Refining a minibinder against SlyX

The target is protein SlyX from Pseudovibrio.

Target sequence: MSKSLEERVDELEMHIAHQNETIETLNDVVSNQAQVLDRLVSAMGQMKDHLLDIQDLVEQTPANQKPPHY

Starting binder: SPPSAVDRLKRQYLLGLFLTLLAYDRQIRNTEALIELVKKNPGQPDAKELEKDLKAELKSLKEKRANLAKQVPPDSEETREVKKEAEEIEAALQ

The two are predicted to dock like this:
């Protein structure tokens, strides 16, 4: 027994809705991952700043001090 | 001579830098793939607006990656070793 036109239209509409939901879900995942990357880069910047501060402190300590560069 | 504590911290930062660049590379590829999926689905509502927004996101990701890549030091044996380690870690997380 072949499917009715109404049944075929209903099935196509369900497939389209599922595809649209999948694309929207993937778009949300892509956006969220981009935000995580922004947070990671910010944290790395803070770590780099701390590292540079430690390096400067070590160079200014008399026991470790190099000759001045002018 | 053995590496100083500062040298070890610098190496750890460099590793994180390469791992983050690899994560940008993956995100760029994922965004490119999603753009292609949207283009191949003519029934997608607001497909033109979604494609436009994804292309803007792709441009932003590429700019952020390029800016971060400026921190990569000149090529050296150590830099190549750290990059290889990052690639191995990234592959193992897959």
């Amino acid at each position: 027994m072949s499917k009715s036109l109404e049944e075929r239209v209903d099935e196509l509409e369900m497939h389209i809705a599922h595809q649209n939901e999948t694309i929207e879900t993937l778009n949300d995942v892509v956006s969220n991952q981009a935000q995580v990357l922004d947070r990671l880069v910010s944290a790395m910047g803070q770590m780099k700043d701390h590292l540079l501060d430690i390096q400067d402190l070590v160079e200014q300590t008399p026991a470790n001090q190099k000759p001045p560069h002018y | 001579s053995p590496p100083s504590a500062v040298d070890r911290l610098k190496r750890q930062y460099l590793l994180g830098l390469f791992l983050t660049l690899l994560a940008y590379d993956r995100q760029i590829r994922n965004t490119e793939a999603l753009i292609e999926l949207v283009k191949k689905n003519p029934g997608q509502p607001d497909a033109k607006e979604l494609e436009k927004d994804l292309k803007a996101e792709l441009k932003s990701l590429k700019e952020k990656r390029a800016n971060l890549a400026k921190q990569v030091p000149p090529d050296s044996e150590e830099t190549r070793e750290v990059k290889k380690e990052a690639e191995e870690i990234e592959a193992a997380l897959q």

All structures and outcomes here are computed predictions, not measurements.

Q: Binder Tyr13, in helix 1, rests against target Met44 and Lys48, and binder loop residue Pro45 against target Asn20. Evaluate Tyr13Phe with Pro45Lys: is the predicted binder better, worse or equivalent?

A: About equivalent, so the start remains the running best. Phe13 keeps both contacts and adds target Met47, while Lys45 only grazes Asn20. The tyrosine hydroxyl appears dispensable.

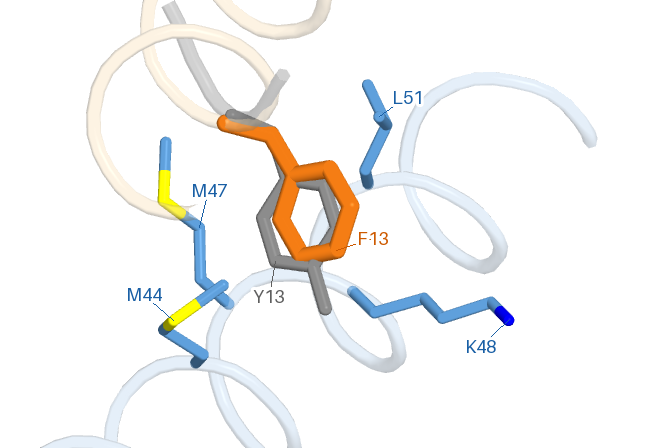
Tyr13Phe, with the old side chain gray, the new one orange, and target Met44, Met47, Lys48 and Leu51 blue. In every panel, a dashed line is a polar contact in that particular model; the text follows the consensus of the predictions, so the two can differ.

Q: In binder helix 1, Gln27 hydrogen-bonds to target Val30's backbone and touches target Leu37, while binder Leu37 meets target Ile23. Leu68, in binder helix 2, skims target Val41. Hypothetically, would Gln27Gly, Leu37Met and Leu68Ile make binding worse or better?

A: Far worse, the prediction says, with no reliable bound arrangement. Glycine removes a contacting side chain and may loosen the helix, though no change is isolated.

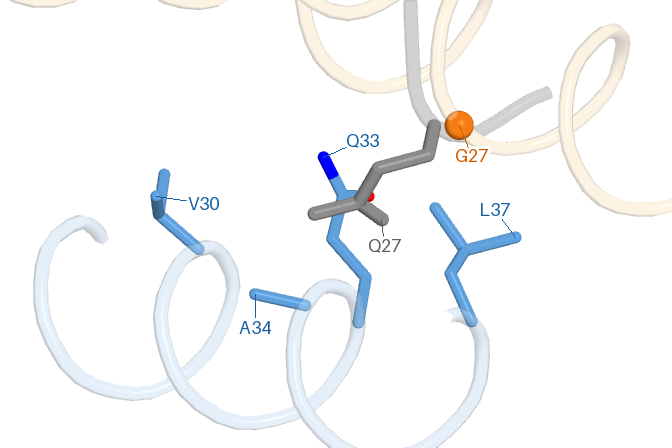
Gln27Gly beside target Val30, Gln33, Ala34 and Leu37.

Q: In binder helix 1, Leu9 grazes target Leu51 and Leu37 meets target Ile23. Should Leu9His with Leu37Met go into affinity maturation?

A: No; predicted binding falls sharply, and the binder cannot be placed with confidence. Leu37Met recurs from the previous variant, making it a suspect, but it never appears alone.

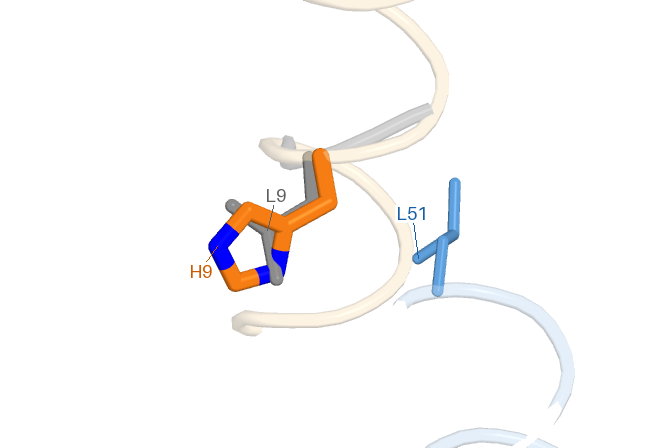
Leu9His, overlaid on the earlier design's pose, near target Leu51.

Q: Binder Thr20, in helix 1, lies against target Leu40 and Met44; binder Lys48, in helix 2, has no stable contact. Good or bad for predicted binding: Thr20Val with Lys48Glu?

A: Good, and this becomes the running best. Val20 touches Met44, while Glu48 still has no partner. Replacing a hydroxyl with a methyl plausibly suits this nonpolar patch, although either change could contribute.

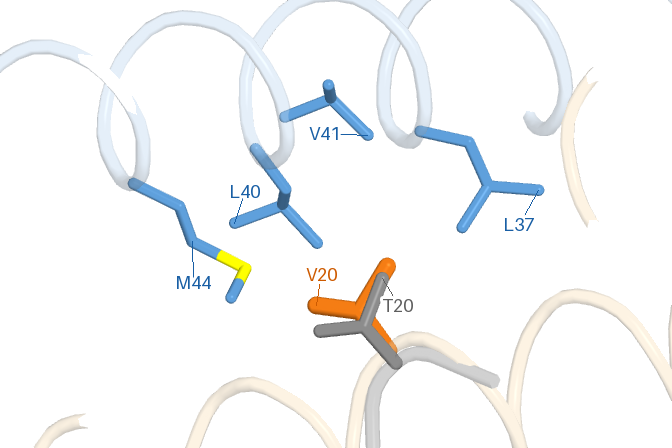
Thr20Val among target Leu37, Leu40, Val41 and Met44.

Q: In binder helix 1, Tyr13 covers target Met44 and Lys48, and Gly16 brushes that methionine. Evaluate Tyr13Leu with Gly16Asn: is the modelled binder better, worse or equivalent?

A: Much worse, with no dependable complex. Leucine may not replace the broad aromatic ring, or asparagine may crowd the space glycine leaves.

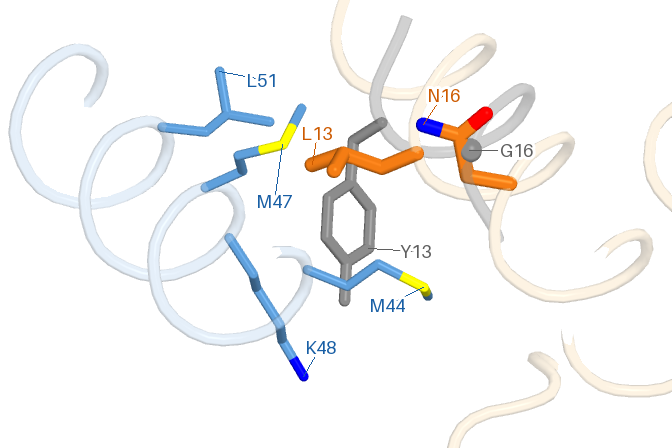
Tyr13Leu and Gly16Asn with target Met44, Met47, Lys48 and Leu51.

Q: Binder helix 1 residues Lys10 and Leu37 contact target Leu51 and Ile23, respectively. Would Lys10His with Leu37Tyr be expected to make binding worse or better?

A: Far worse, and the binder's placement becomes uncertain. Tyrosine could be too bulky beside Ile23, or histidine may lack lysine's flexible reach.

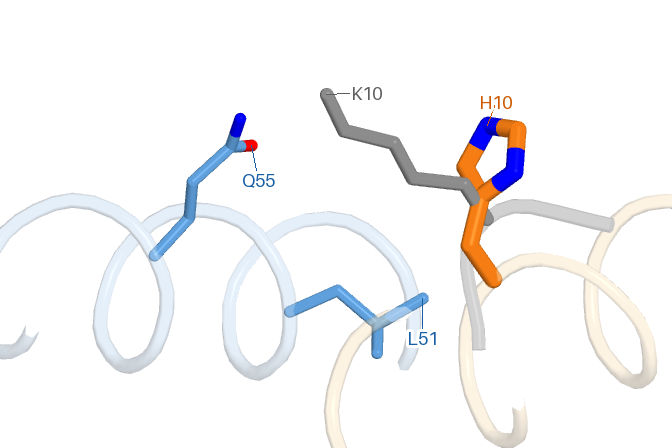
Lys10His near target Leu51 and Gln55.

Q: Binder loop residue Pro45 touches target Asn20, and Gln71, in binder helix 2, just reaches target Lys48. Should Pro45Lys with Gln71Glu go forward?

A: Optional; predicted binding hardly moves, and the running best stays. Glu71 forms a salt bridge with target Lys48, while Lys45 holds no contact. Gain and loss may cancel.

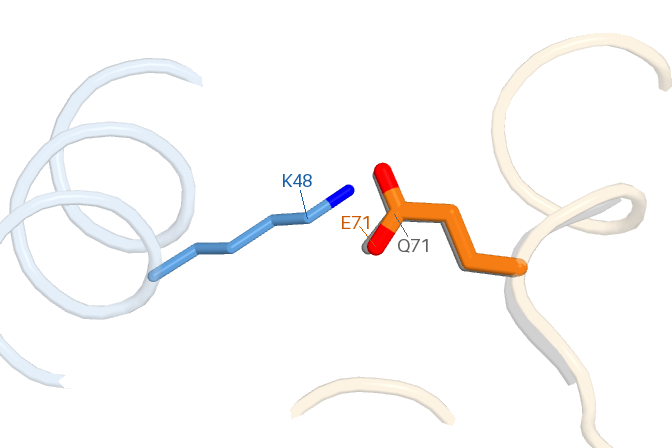
Gln71Glu beside target Lys48.

Q: In the binder loop, Asn41 touches target Ile23, Pro45 touches target Asn20, and Gln44 touches both. Good or bad for computed binding: Asn41His, Gln44Thr and Pro45Ser?

A: Bad. His41 merely skims target Gln19, and Thr44 and Ser45 make no lasting contact. The loop's lost packing probably explains the decline.

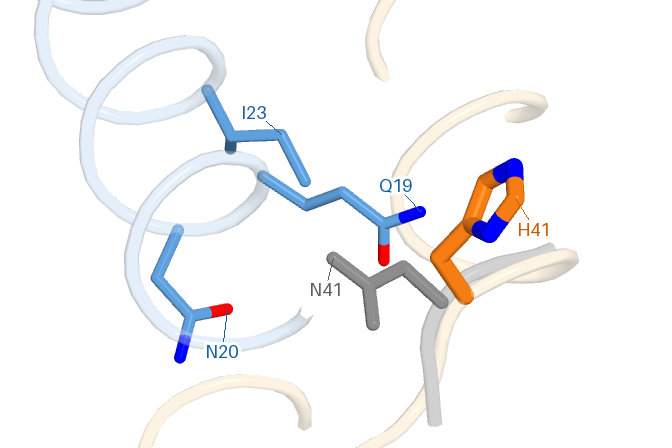
Asn41His with target Gln19, Asn20 and Ile23.

Q: Binder Leu17, in helix 1, presses on target Met44, while binder Gln71 grazes target Lys48. Evaluate Leu17Ser with Gln71Asn: is the predicted binder better, worse or equivalent?

A: Much worse, without a trustworthy bound structure. Small, polar serine probably leaves the methionine poorly covered, though Gln71Asn may share responsibility.

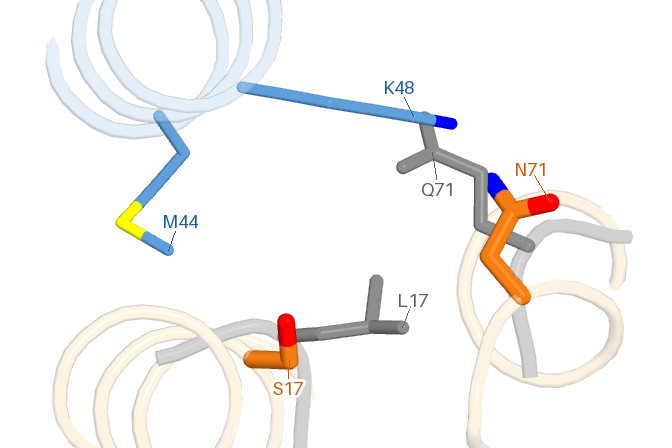
Leu17Ser and Gln71Asn with target Met44 and Lys48.

Q: Binder Gln27 contacts target Val30 and Leu37. Binder Leu34, also in helix 1, meets target Leu26 and Asn27; binder Leu50, in helix 2, brushes target Ile23 and Asn27. Hypothetically, would Gln27Thr, Leu34Val and Leu50Lys make binding worse or better?

A: Better, by prediction, and all three join the running best. Thr27 lies against target Gln33 and Leu37, Val34 keeps Leu26, and Lys50 forms a salt bridge with target Glu24. Binder Asn30 also gains a hydrogen bond to target Gln33, and binder Leu61 meets target Ala34. Charge pairing and a closer fit from shorter side chains may both help.

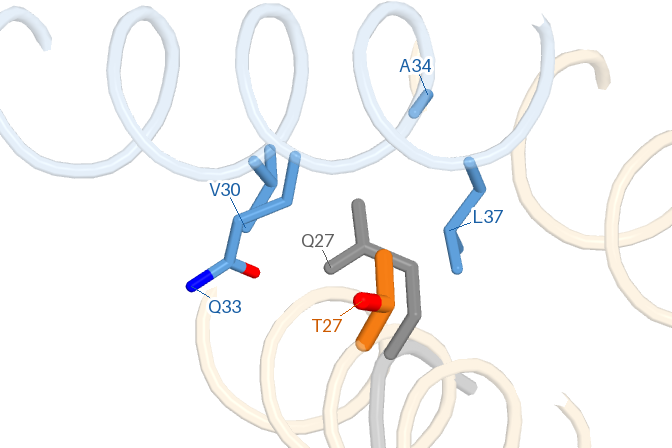
Gln27Thr beside target Val30, Gln33, Ala34 and Leu37.

Q: Binder Leu37 sits against target Ile23, and binder Gln71 lightly touches target Lys48. Should Leu37Asn with Gln71Met go into affinity maturation?

A: No; the pair seems to undermine modelled binding. Asn37 still touches Ile23 and Met71 leans on target Lys48, but binder Leu17 loses target Met44. A polar amide is probably a poorer partner for isoleucine.

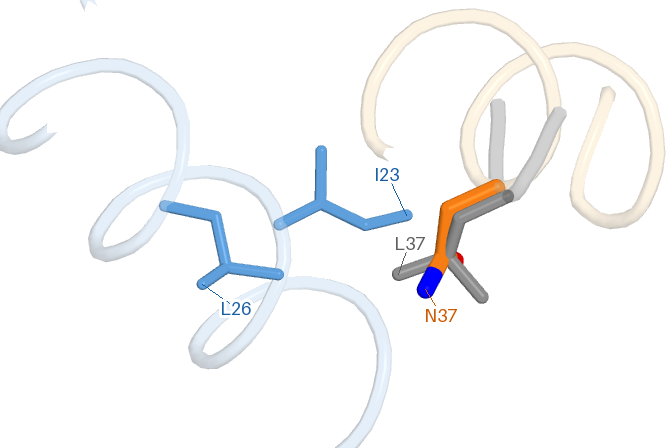
Leu37Asn near target Ile23 and Leu26.

Q: In binder helix 2, Leu61 contacts target Ala34 and Leu68 skims target Val41. Good or bad for predicted binding: Leu61Tyr with Leu68Lys?

A: Very bad. Tyr61 spans target Val30 and Ala34, Lys68 meets Val41, and contacts appear elsewhere. However, binder Lys10, Leu17 and Val20 lose target Gln55, Met44 and Leu40, respectively. The larger ring may pry helix 1 out of position.

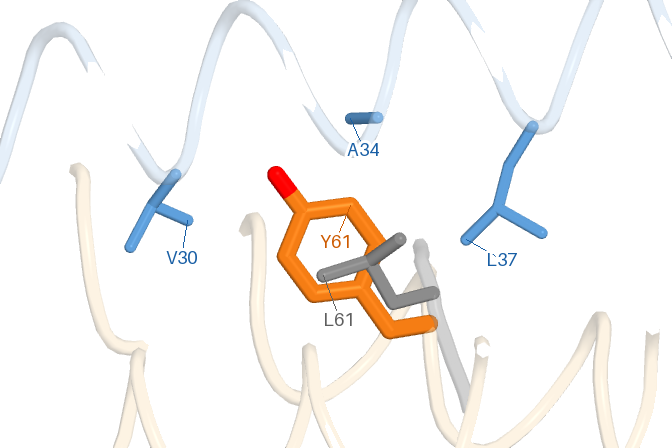
Leu61Tyr with target Val30, Ala34 and Leu37.

Q: In binder helix 2, Glu57 and Gln71 only graze target Ala34 and Lys48, respectively. Evaluate Glu57Leu with Gln71Lys: is the computed binder better, worse or equivalent?

A: About equivalent, so neither is kept. Leu57 reaches target Val30, while Lys71 finds no partner. Binder Lys10 loses target Gln55, and binder Leu17 and Val20 lose target Met44, perhaps offsetting the new nonpolar contact.

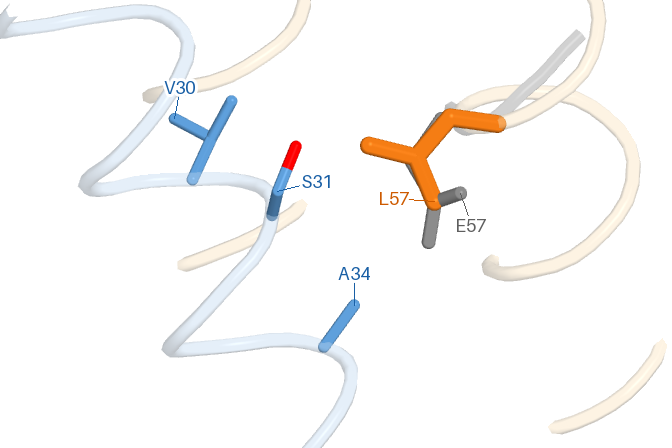
Glu57Leu near target Val30, Ser31 and Ala34.

Q: Binder loop residue Gln44 now touches target Ile23, and binder Glu57 skims target Ala34. Would Gln44Val with Glu57Leu be expected to make binding worse or better?

A: Better, and both enter the running best. Val44 nestles against target Asn20 and Ile23, and Leu57 against target Val30. Binder Val38 and Pro45 gain target Ile23 and Asn20, respectively, while binder Asn41 shifts from target Ile23 to Gln19. Added nonpolar packing probably helps, but Glu57Leu's partner differs from the previous variant's, so Gln44Val cannot take sole credit.

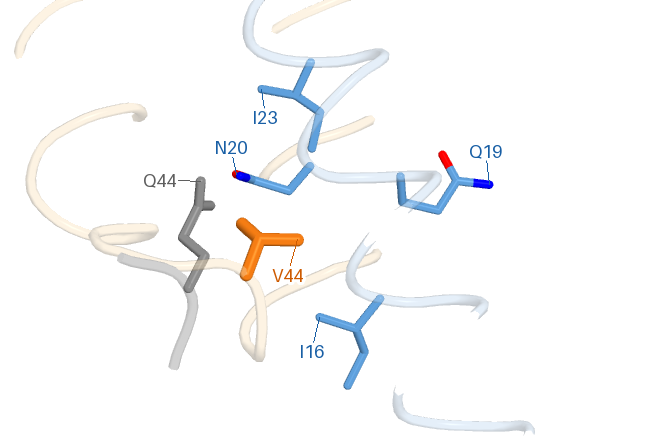
Gln44Val among target Ile16, Gln19, Asn20 and Ile23.

Q: In binder helix 1, Thr27 touches target Gln33 and Leu37, and Asn30 hydrogen-bonds to that glutamine. Should Thr27Val with Asn30Tyr go forward?

A: No; predicted binding drops steeply. Val27 retains both contacts, Tyr30 reaches target Leu26, Val29 and Val30, and binder Thr31 gains target Val30. The lost hydrogen bond or tyrosine's bulk may matter, but the contacts do not readily explain so large a drop.

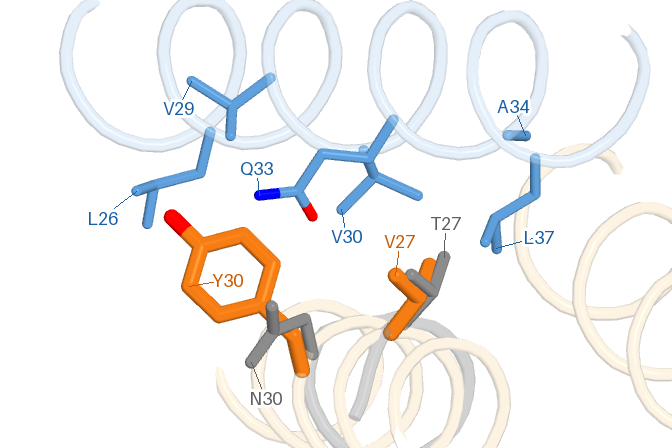
Thr27Val and Asn30Tyr with target Leu26, Val29, Val30, Gln33 and Leu37.

Q: In binder helix 1, Ala5 has no stable contact, Ala23 brushes target Leu37, and Asn30 hydrogen-bonds to target Gln33. Good or bad for modelled binding: Ala5Ile, Ala23Lys and Asn30Asp?

A: Neither, so the running best stands. Ile5 stays unengaged, Lys23 meets target Leu40, and Asp30 only grazes target Val30. The hydrogen bond seems dispensable, unless Lys23 compensates.

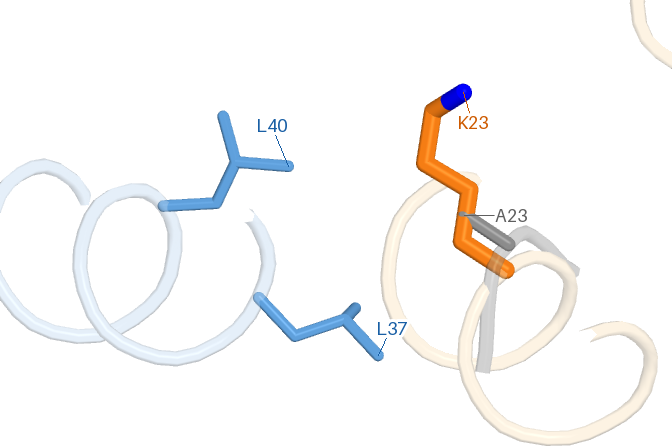
Ala23Lys beside target Leu37 and Leu40.

The overall best carries Thr20Val, Gln27Thr, Leu34Val, Gln44Val, Lys48Glu, Leu50Lys and Glu57Leu. It is predicted to bind far better than the start, with a confidently modelled interface.

Final binder: SPPSAVDRLKRQYLLGLFLVLLAYDRTIRNTEAVIELVKKNPGVPDAEEKEKDLKALLKSLKEKRANLAKQVPPDSEETREVKKEAEEIEAALQ

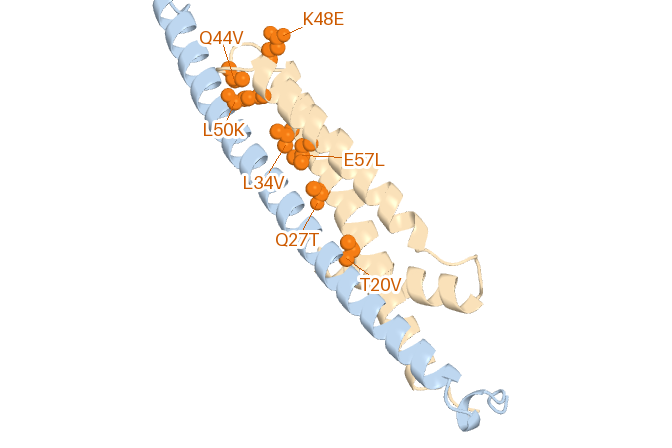
The final complex, with the target pale blue, the binder pale orange, and side chains that differ from the start as orange spheres.

The predictions favor close nonpolar packing along this helical target, though the evidence comes from combined changes. Around target Met44, that means an aromatic ring at binder position 13, leucine at 17 and valine at 20. Binder Leu9 and Lys10 cover target Leu51, and binder Tyr24 covers target Leu37 and Val41. Centrally, the binder does well with compact Thr27 and Val34 and leucines at 57 and 61. Binder Leu37, Val38 and Val44 surround target Ile23, while binder Lys50 and Lys64 pair with target Glu24 and Asp38.

They argue against bulky rings at binder positions 30, 37 and 61, small polar residues at 17 and 37, glycine at 27, and stripping the loop of its contacts. Extra contacts are not enough when the existing fit along binder helix 1 is lost.